Substitutions in a minibinder against a Novosphingobium YdhG-like protein

The binder covered a sheet of strands, with adjoining loops and a short helical segment, on a YdhG-like domain-containing protein from Novosphingobium sp. This surface combined aromatic and aliphatic side chains with polar and positively charged ones.

Target sequence: MEDAEARLEAALVKYLPGVAAIGRSAIKRLRGRFPACDALVYDNYQALAVSISPDGKTGSAFISVALYPRWITLFFLHGAGLSDPDGILAGSGAAVRSLRLARAEDLDHPAIRALVDAAEAAAILPDPAREGRLVMKSMSARQRPRRPE

Starting binder, 70 residues: MTEEERELNRLFAEFFDALERADDEASAFAIFFYMLAKLERFSDFAGPFADTREELIERAEERIEEFAER

In silico complex, binder last:
């Protein structure tokens, strides 16, 4: 069986070291914050995305982080319902809001932490005793380069 | 054509159309992620459905990138 941790690392190392380091640290921080949730990995055509799901289903996920060749975006999948007094979320649609991560430590910034706290409070979370898994949900046969050319 | 195949064709068309109407990175990601969630309930994709699914994923991620780069 392919170890999901090894497969995630293999996907991460395709990125520039700086992007990979930020992404690895952000994923670790989110998993540490939600240890009873699953982390769902999508290694698709353009981006590596990792989503936090209370029950392993894609439709139940509430936070996702996506790595691109030069940047990382954090998505609040139900972000339209979150209080955002500092106006740091972007997006105009019915549900999803986003923000660009410059560093993994941005997750500890008070305004961003408050958004993550609010997302946690709004989520239907599993029993705290549940042991969250890292799950490889998809890997596209065709992929664009994960580094700038 | 089976009922499942007919539903898949309808969903593919709806998702391609929705992606063209997306107007920011978050909206494009929403369509992409909702698409992934809806397609999870279908069994193995074969032949032209597998190809169409890959094209849809590629288009969704291209739309997201278009907005992320401005």
């Amino acid at each position: 069986m392919e170890d999901a941790e090894a497969r995630l690392e293999a996907a991460l190392v395709k990125y520039l070291p700086g992007v990979a380091a930020i992404g690895r640290s952000a994923i670790k921080r989110l998993r540490g914050r939600f240890p009873a949730c699953d982390a769902l990995v999508y290694d698709n055509y353009q981006a590596l995305a990792v989503s936090i799901s209370p029950d392993g289903k894609t439709g139940s996920a509430f936070i996702s982080v996506a790595l691109y060749p030069r940047w990382i975006t954090l998505f609040f999948l139900h972000g339209a319902g979150l209080s955002d007094p500092d106006g740091i979320l972007a997006g105009s649609g019915a549900a999803v809001r986003s923000l660009r991560l410059a560093r993994a430590e941005d997750l500890d910034h008070p305004a961003i932490r408050a958004l993550v706290d609010a997302a946690e409070a709004a989520a239907i979370l599993p029993d705290p005793a549940r042991e969250g898994r890292l799950v490889m949900k998809s890997m596209s046969a065709r992929q664009r380069p994960r580094r700038p050319e | 054509m089976t009922e499942e195949e007919r539903e898949l064709n309808r969903l593919f068309a709806e998702f391609f159309d929705a992606l063209e109407r997306a107007d920011d990175e978050a909206s494009a990601f929403a369509i992409f992620f909702y698409m992934l969630a809806k397609l999870e309930r279908f069994s193995d994709f074969a032949g032209p459905f597998a190809d169409t699914r890959e094209e849809l994923i590629e288009r969704a991620e291209e739309r997201i990138e278009e907005f992320a780069e401005r």

Binder helix 2 lay against target residues including Y42, F75, L77 and V96, while helix 3 ran past target N44, Y45, Y68 and W71. Nothing was measured experimentally; all structures and outcomes are computed predictions. Each step was made from, and compared with, the best design so far, termed the reference. All substitutions were in the binder.

Step 1. The predicted effect of A30G on binding was favorable. Removing this helix 2 methyl group left only a marginal contact with target V96. Glycine may have let the helix settle closer, although the contacts did not establish this. A30G was carried forward.

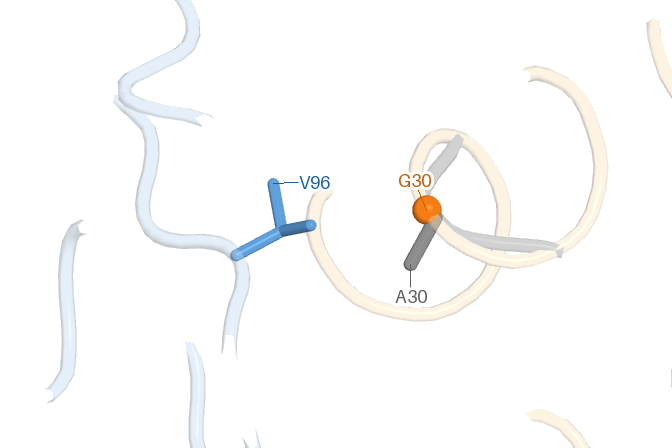
A30G beside target V96, with the old side chain in gray, the new residue in orange and the target in blue. The close-ups each come from a single predicted structure, whose polar contacts are dashed; a bond that most other predictions lack is treated as absent in the text.

Step 2. F33M rendered the binder stickier toward the target in the model. In helix 2, phenylalanine had touched target Y42, S51, T58, A61 and L77. Methionine kept only L77, while binder E65 gained contacts with target Y68 and W71. A flexible hydrophobic chain may have seated the binder better than a rigid ring. F33M was retained.

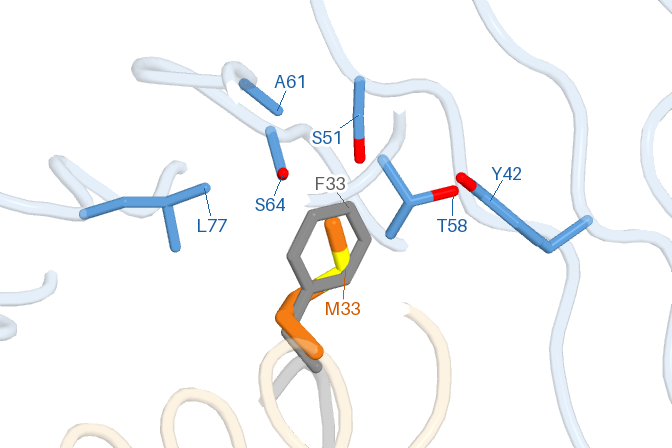
F33M among target Y42, S51, T58, A61, S64 and L77.

Step 3. E40N brought a large predicted loss in complex formation. The helix 2 glutamate had formed a hydrogen bond with target T58 and a salt bridge with target K137. Asparagine, shorter and uncharged, only grazed both. The reference stood.

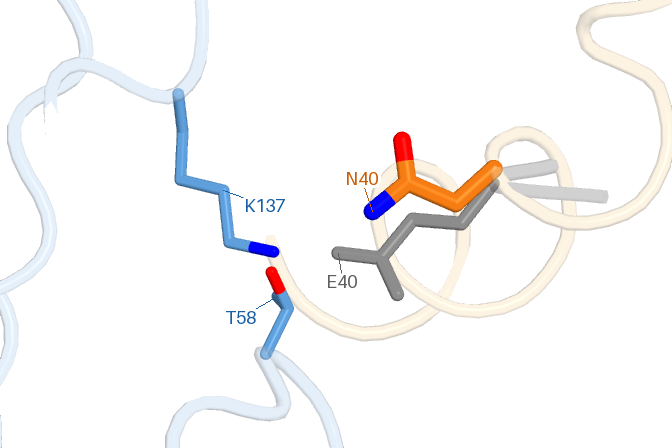
E40N with target T58 and K137.

Step 4. The computed effect of A46S was about neutral. Neither side chain at this loop position engaged the target steadily, and contact shifts elsewhere brought no net benefit. It was not kept.

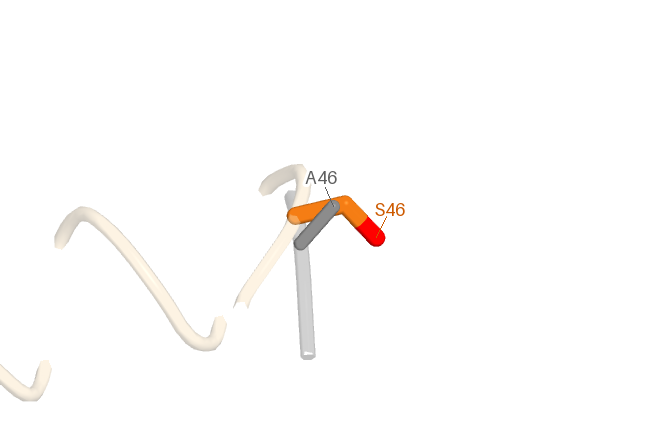
A46S, with no target residue close enough to draw.

Step 5. D24L was predicted to make the binder far less sticky. The loop aspartate had hydrogen-bonded to target S92, including its backbone, whereas the variant could not be placed reliably. A leucine side chain cannot form these bonds, so an anchor was probably lost. D24 stayed.

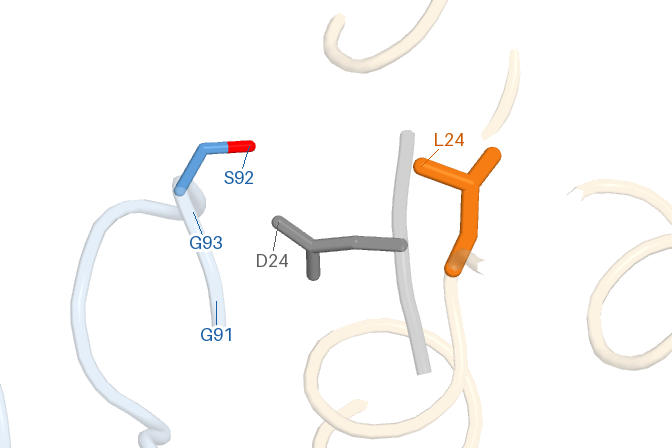
D24L with target G91, S92 and G93.

Step 6. For M33R, the modelled consequence was a large loss. Arginine kept the contact with target L77 and added a hydrogen bond to the backbone of target T58. The cost of placing a charge in a partly hydrophobic site presumably outweighed that bond. M33 stayed.

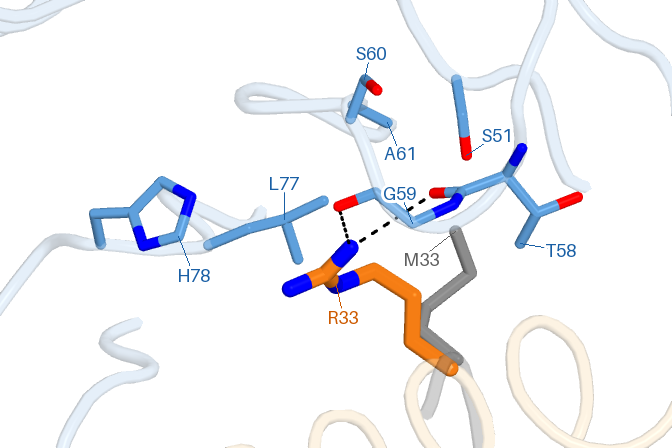
M33R among target S51, T58, A61, L77 and their neighbors.

Step 7. The predicted effect of E40Y was strongly detrimental. Tyrosine rested against target K137, but the salt bridge and the hydrogen bond to target T58 were gone. Packing apparently could not replace these polar interactions, and E40 remained.

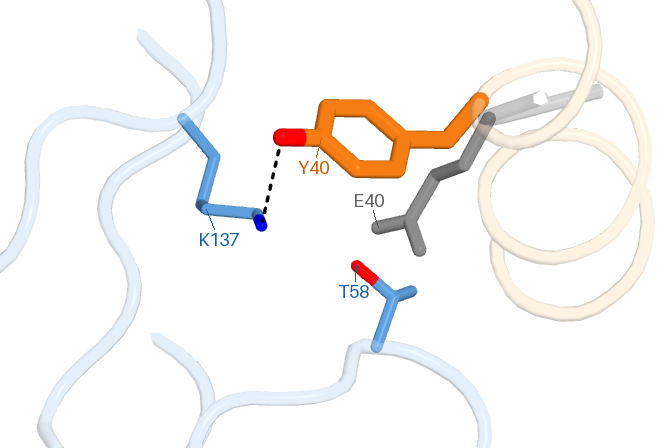
E40Y with target T58 and K137.

Step 8. A26N/F29I/E65A left the binder much less sticky in the model, with no dependable placement, and was discarded. In helix 2, A26 had touched target V96 and R97, and F29 target S64, F75 and L77. In helix 3, E65 had met target Y68 and W71 and paired with target R144. Disturbed packing or lost charge could have contributed, but no substitution was isolated.

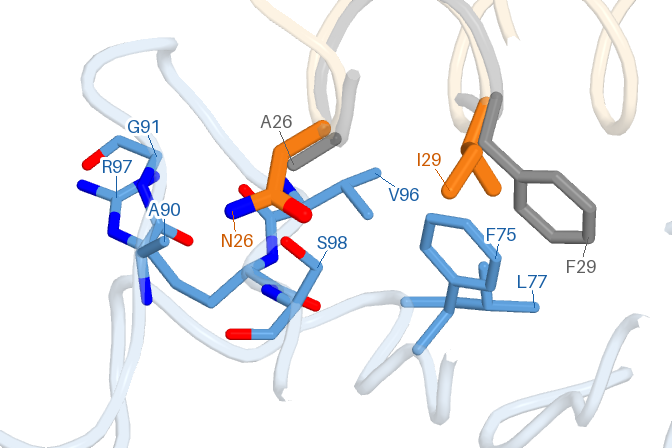
A26N and F29I, laid onto the earlier design's pose, near target F75, L77, V96 and R97.

Step 9. E40S produced a computed loss in complex formation and was dropped. Serine made no lasting target contact, consistent with a need for glutamate's reach and charge. The contacts did not explain why the loss was milder than with asparagine or tyrosine.

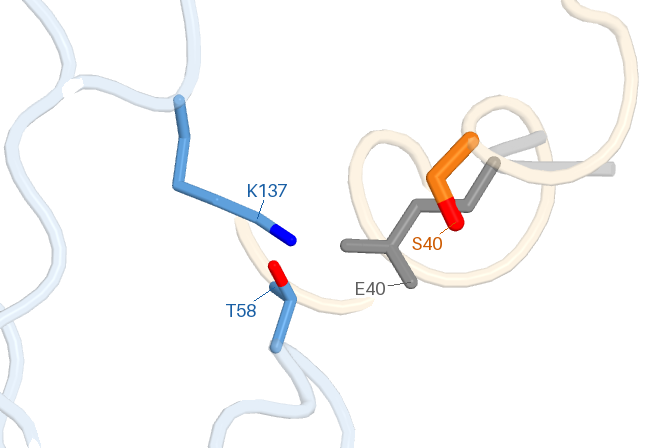
E40S with target T58 and K137.

Step 10. The predicted effect of D23R/I64V/E69A was favorable. Loop position 23 had no stable target contact before or after. In helix 3, valine only brushed target Y68 and F75, where isoleucine had leaned on Y68, and A69 preserved the contact with target W71. Binder E61 gained packing and a hydrogen bond with target N44. No single substitution could be credited, and all three entered the reference.

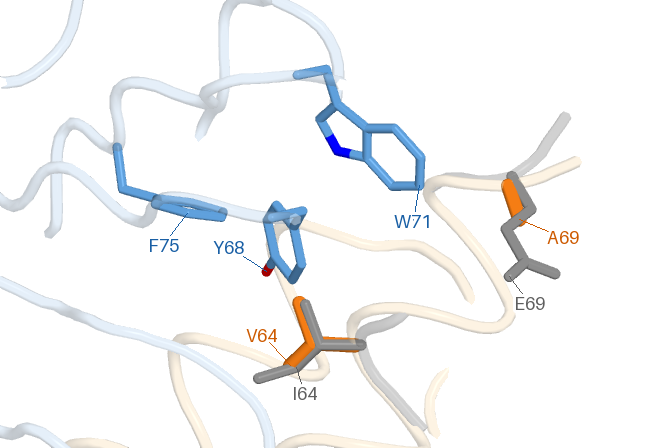
I64V and E69A with target Y68, W71 and F75.

Step 11. A68F was predicted to render the binder far less sticky. Near the end of helix 3, phenylalanine touched target Y68 as well as W71, but the hydrogen bond from the binder backbone to target R100 disappeared. The bulky ring may have displaced the helix end. It was not retained.

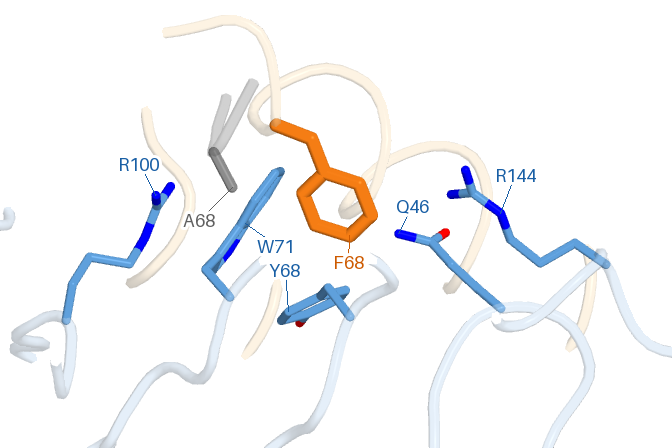
A68F among target Q46, Y68, W71, R100 and R144.

Step 12. The modelled consequence of D24T/E40D/A69L was a large loss, with an uncertain binding position. The set altered the partner of target S92, shortened the acid reaching target T58 and K137, and added bulk beside target W71. These effects could not be separated, and the reference stood.

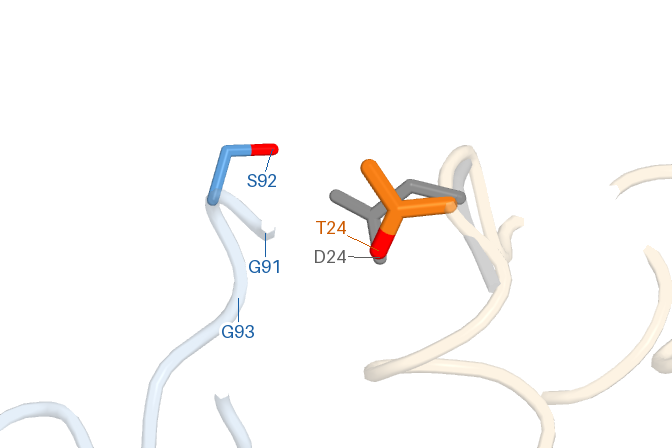
D24T with target G91, S92 and G93.

Step 13. The computed effect of A68G on binding was favorable. Glycine gave up the contact with target W71 but kept the backbone hydrogen bond to target R100. Binder E25 gained a salt bridge to that arginine, and the backbone of binder E61 bonded to target Y68. Together with step 11, this suggested that minimal bulk suited the position. A68G was carried forward.

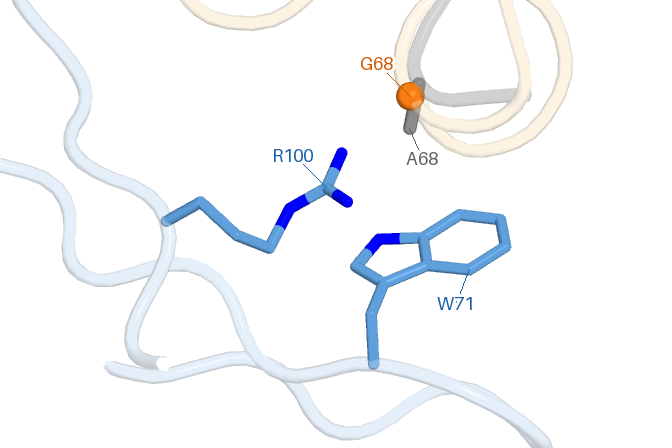
A68G with target W71 and R100.

Step 14. F32K/L39Y/D51E made the binder less sticky in the prediction. K32 in helix 2 hydrogen-bonded to target N44, which phenylalanine had only skimmed, E51 in helix 3 gained a salt bridge with target R142, and Y39 found no steady partner. However, binder E61 lost its hold on target N44, and binder M33 on target L77. The new bonds may have come at the expense of existing contacts. The set was dropped.

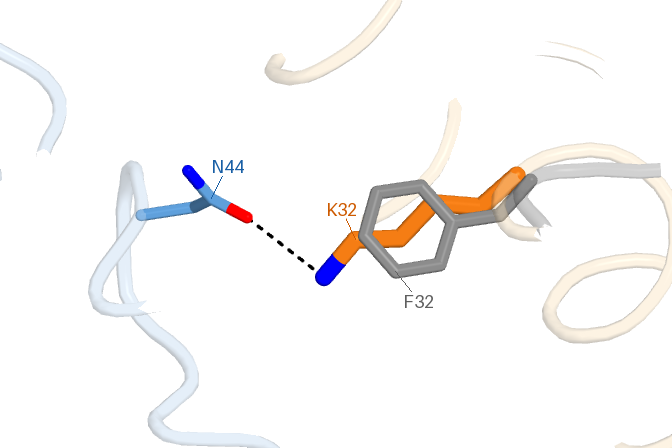
F32K with target N44.

Step 15. L39Y alone also gave a predicted loss and was not kept. Neither residue at this helix 2 position contacted the target consistently, so the contacts offered no explanation. The substitution may have contributed to the result of step 14.

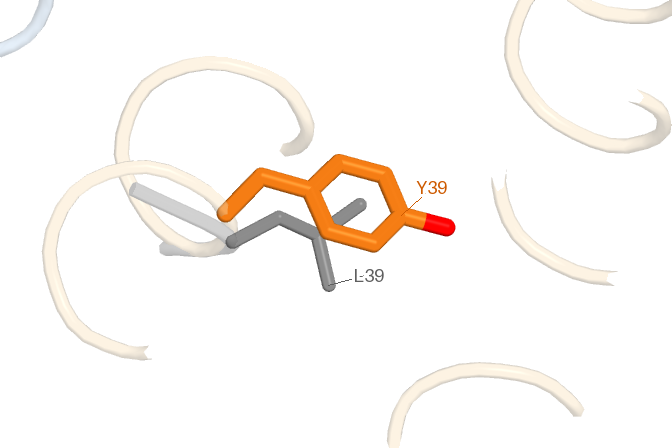
L39Y, with no target residue close enough to draw.

Step 16. The modelled effect of G30M/E61N/A69I was strongly detrimental, and no reliable complex emerged. Methionine may have crowded target V96, asparagine may have fallen short of target N44 and Q46, and isoleucine added bulk near target W71. The cause remained unresolved, and the reference stood.

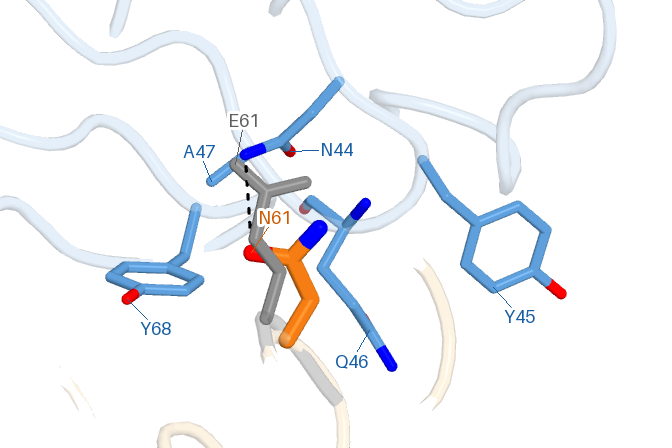
E61N among target N44, Y45, Q46, A47 and Y68.

Step 17. E40Y, made on the updated reference, again left the binder far less sticky in the model. The bonds to target T58 and K137 were lost, and tyrosine scarcely met the lysine. Binder E61 also exchanged its hydrogen bonds with target N44 and Y68 for one with the backbone of target Q46. E40 was kept.

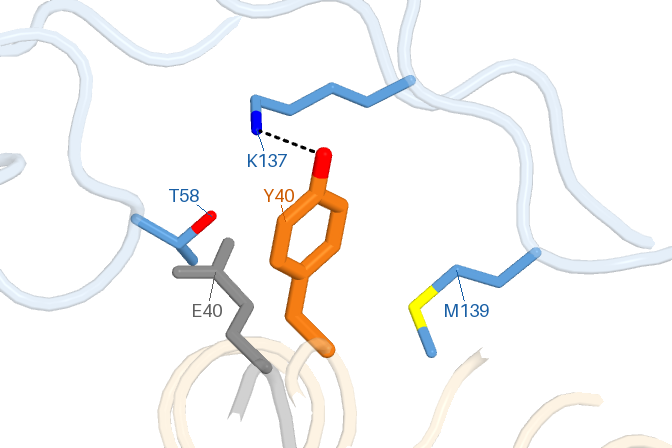
E40Y with target T58, K137 and M139.

Step 18. E20D made essentially no difference to predicted complex formation. It preserved the charge at a helix 1 position that had no persistent target contact with either residue, and it was not adopted.

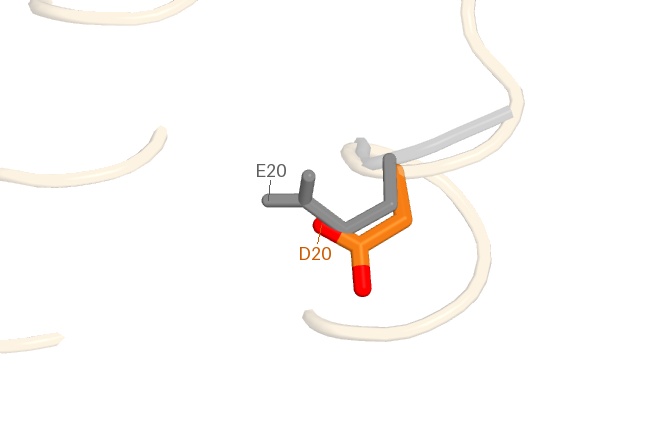
E20D, with no target residue close enough to draw.

The best design was the reference reached at step 13, carrying D23R/A30G/F33M/I64V/A68G/E69A. It was predicted to bind far better than the starting binder, and its interface was modelled with confidence.

Final sequence: MTEEERELNRLFAEFFDALERARDEASAFGIFMYMLAKLERFSDFAGPFADTREELIERAEERVEEFGAR

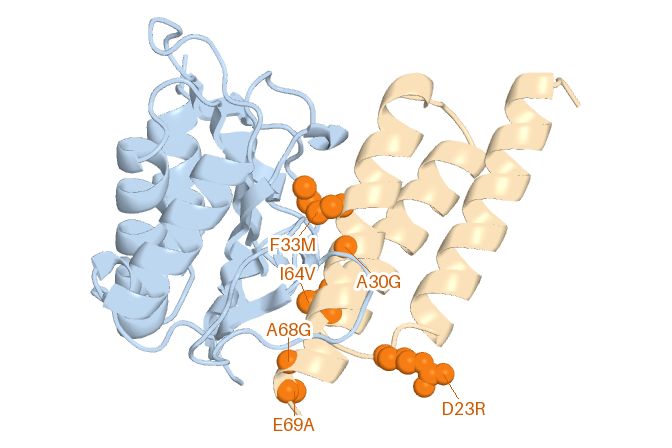
The final complex, with the target in pale blue, the binder in pale orange and side chains that differ from the start as orange spheres.

Overall, the predictions favored acidic anchors on either side of the binder's hydrophobic patch: D24 for target S92, and E40 for target T58 and K137. Between them, binder A26, F29, M33 and L36 covered target V96, F75, L77 and Y42, with flexible, uncharged methionine preferred at position 33. Binder E25, E58 and E65 paired with target R100, R142 and R144, respectively, and binder E61 bonded to target N44, although none of these glutamates was varied alone. Glycine was favored over alanine at binder positions 30 and 68. The predictions argued against leucine at binder position 24, arginine at 33, tyrosine at 39, uncharged residues at 40 and a bulky ring at 68, even where the replacement added a contact.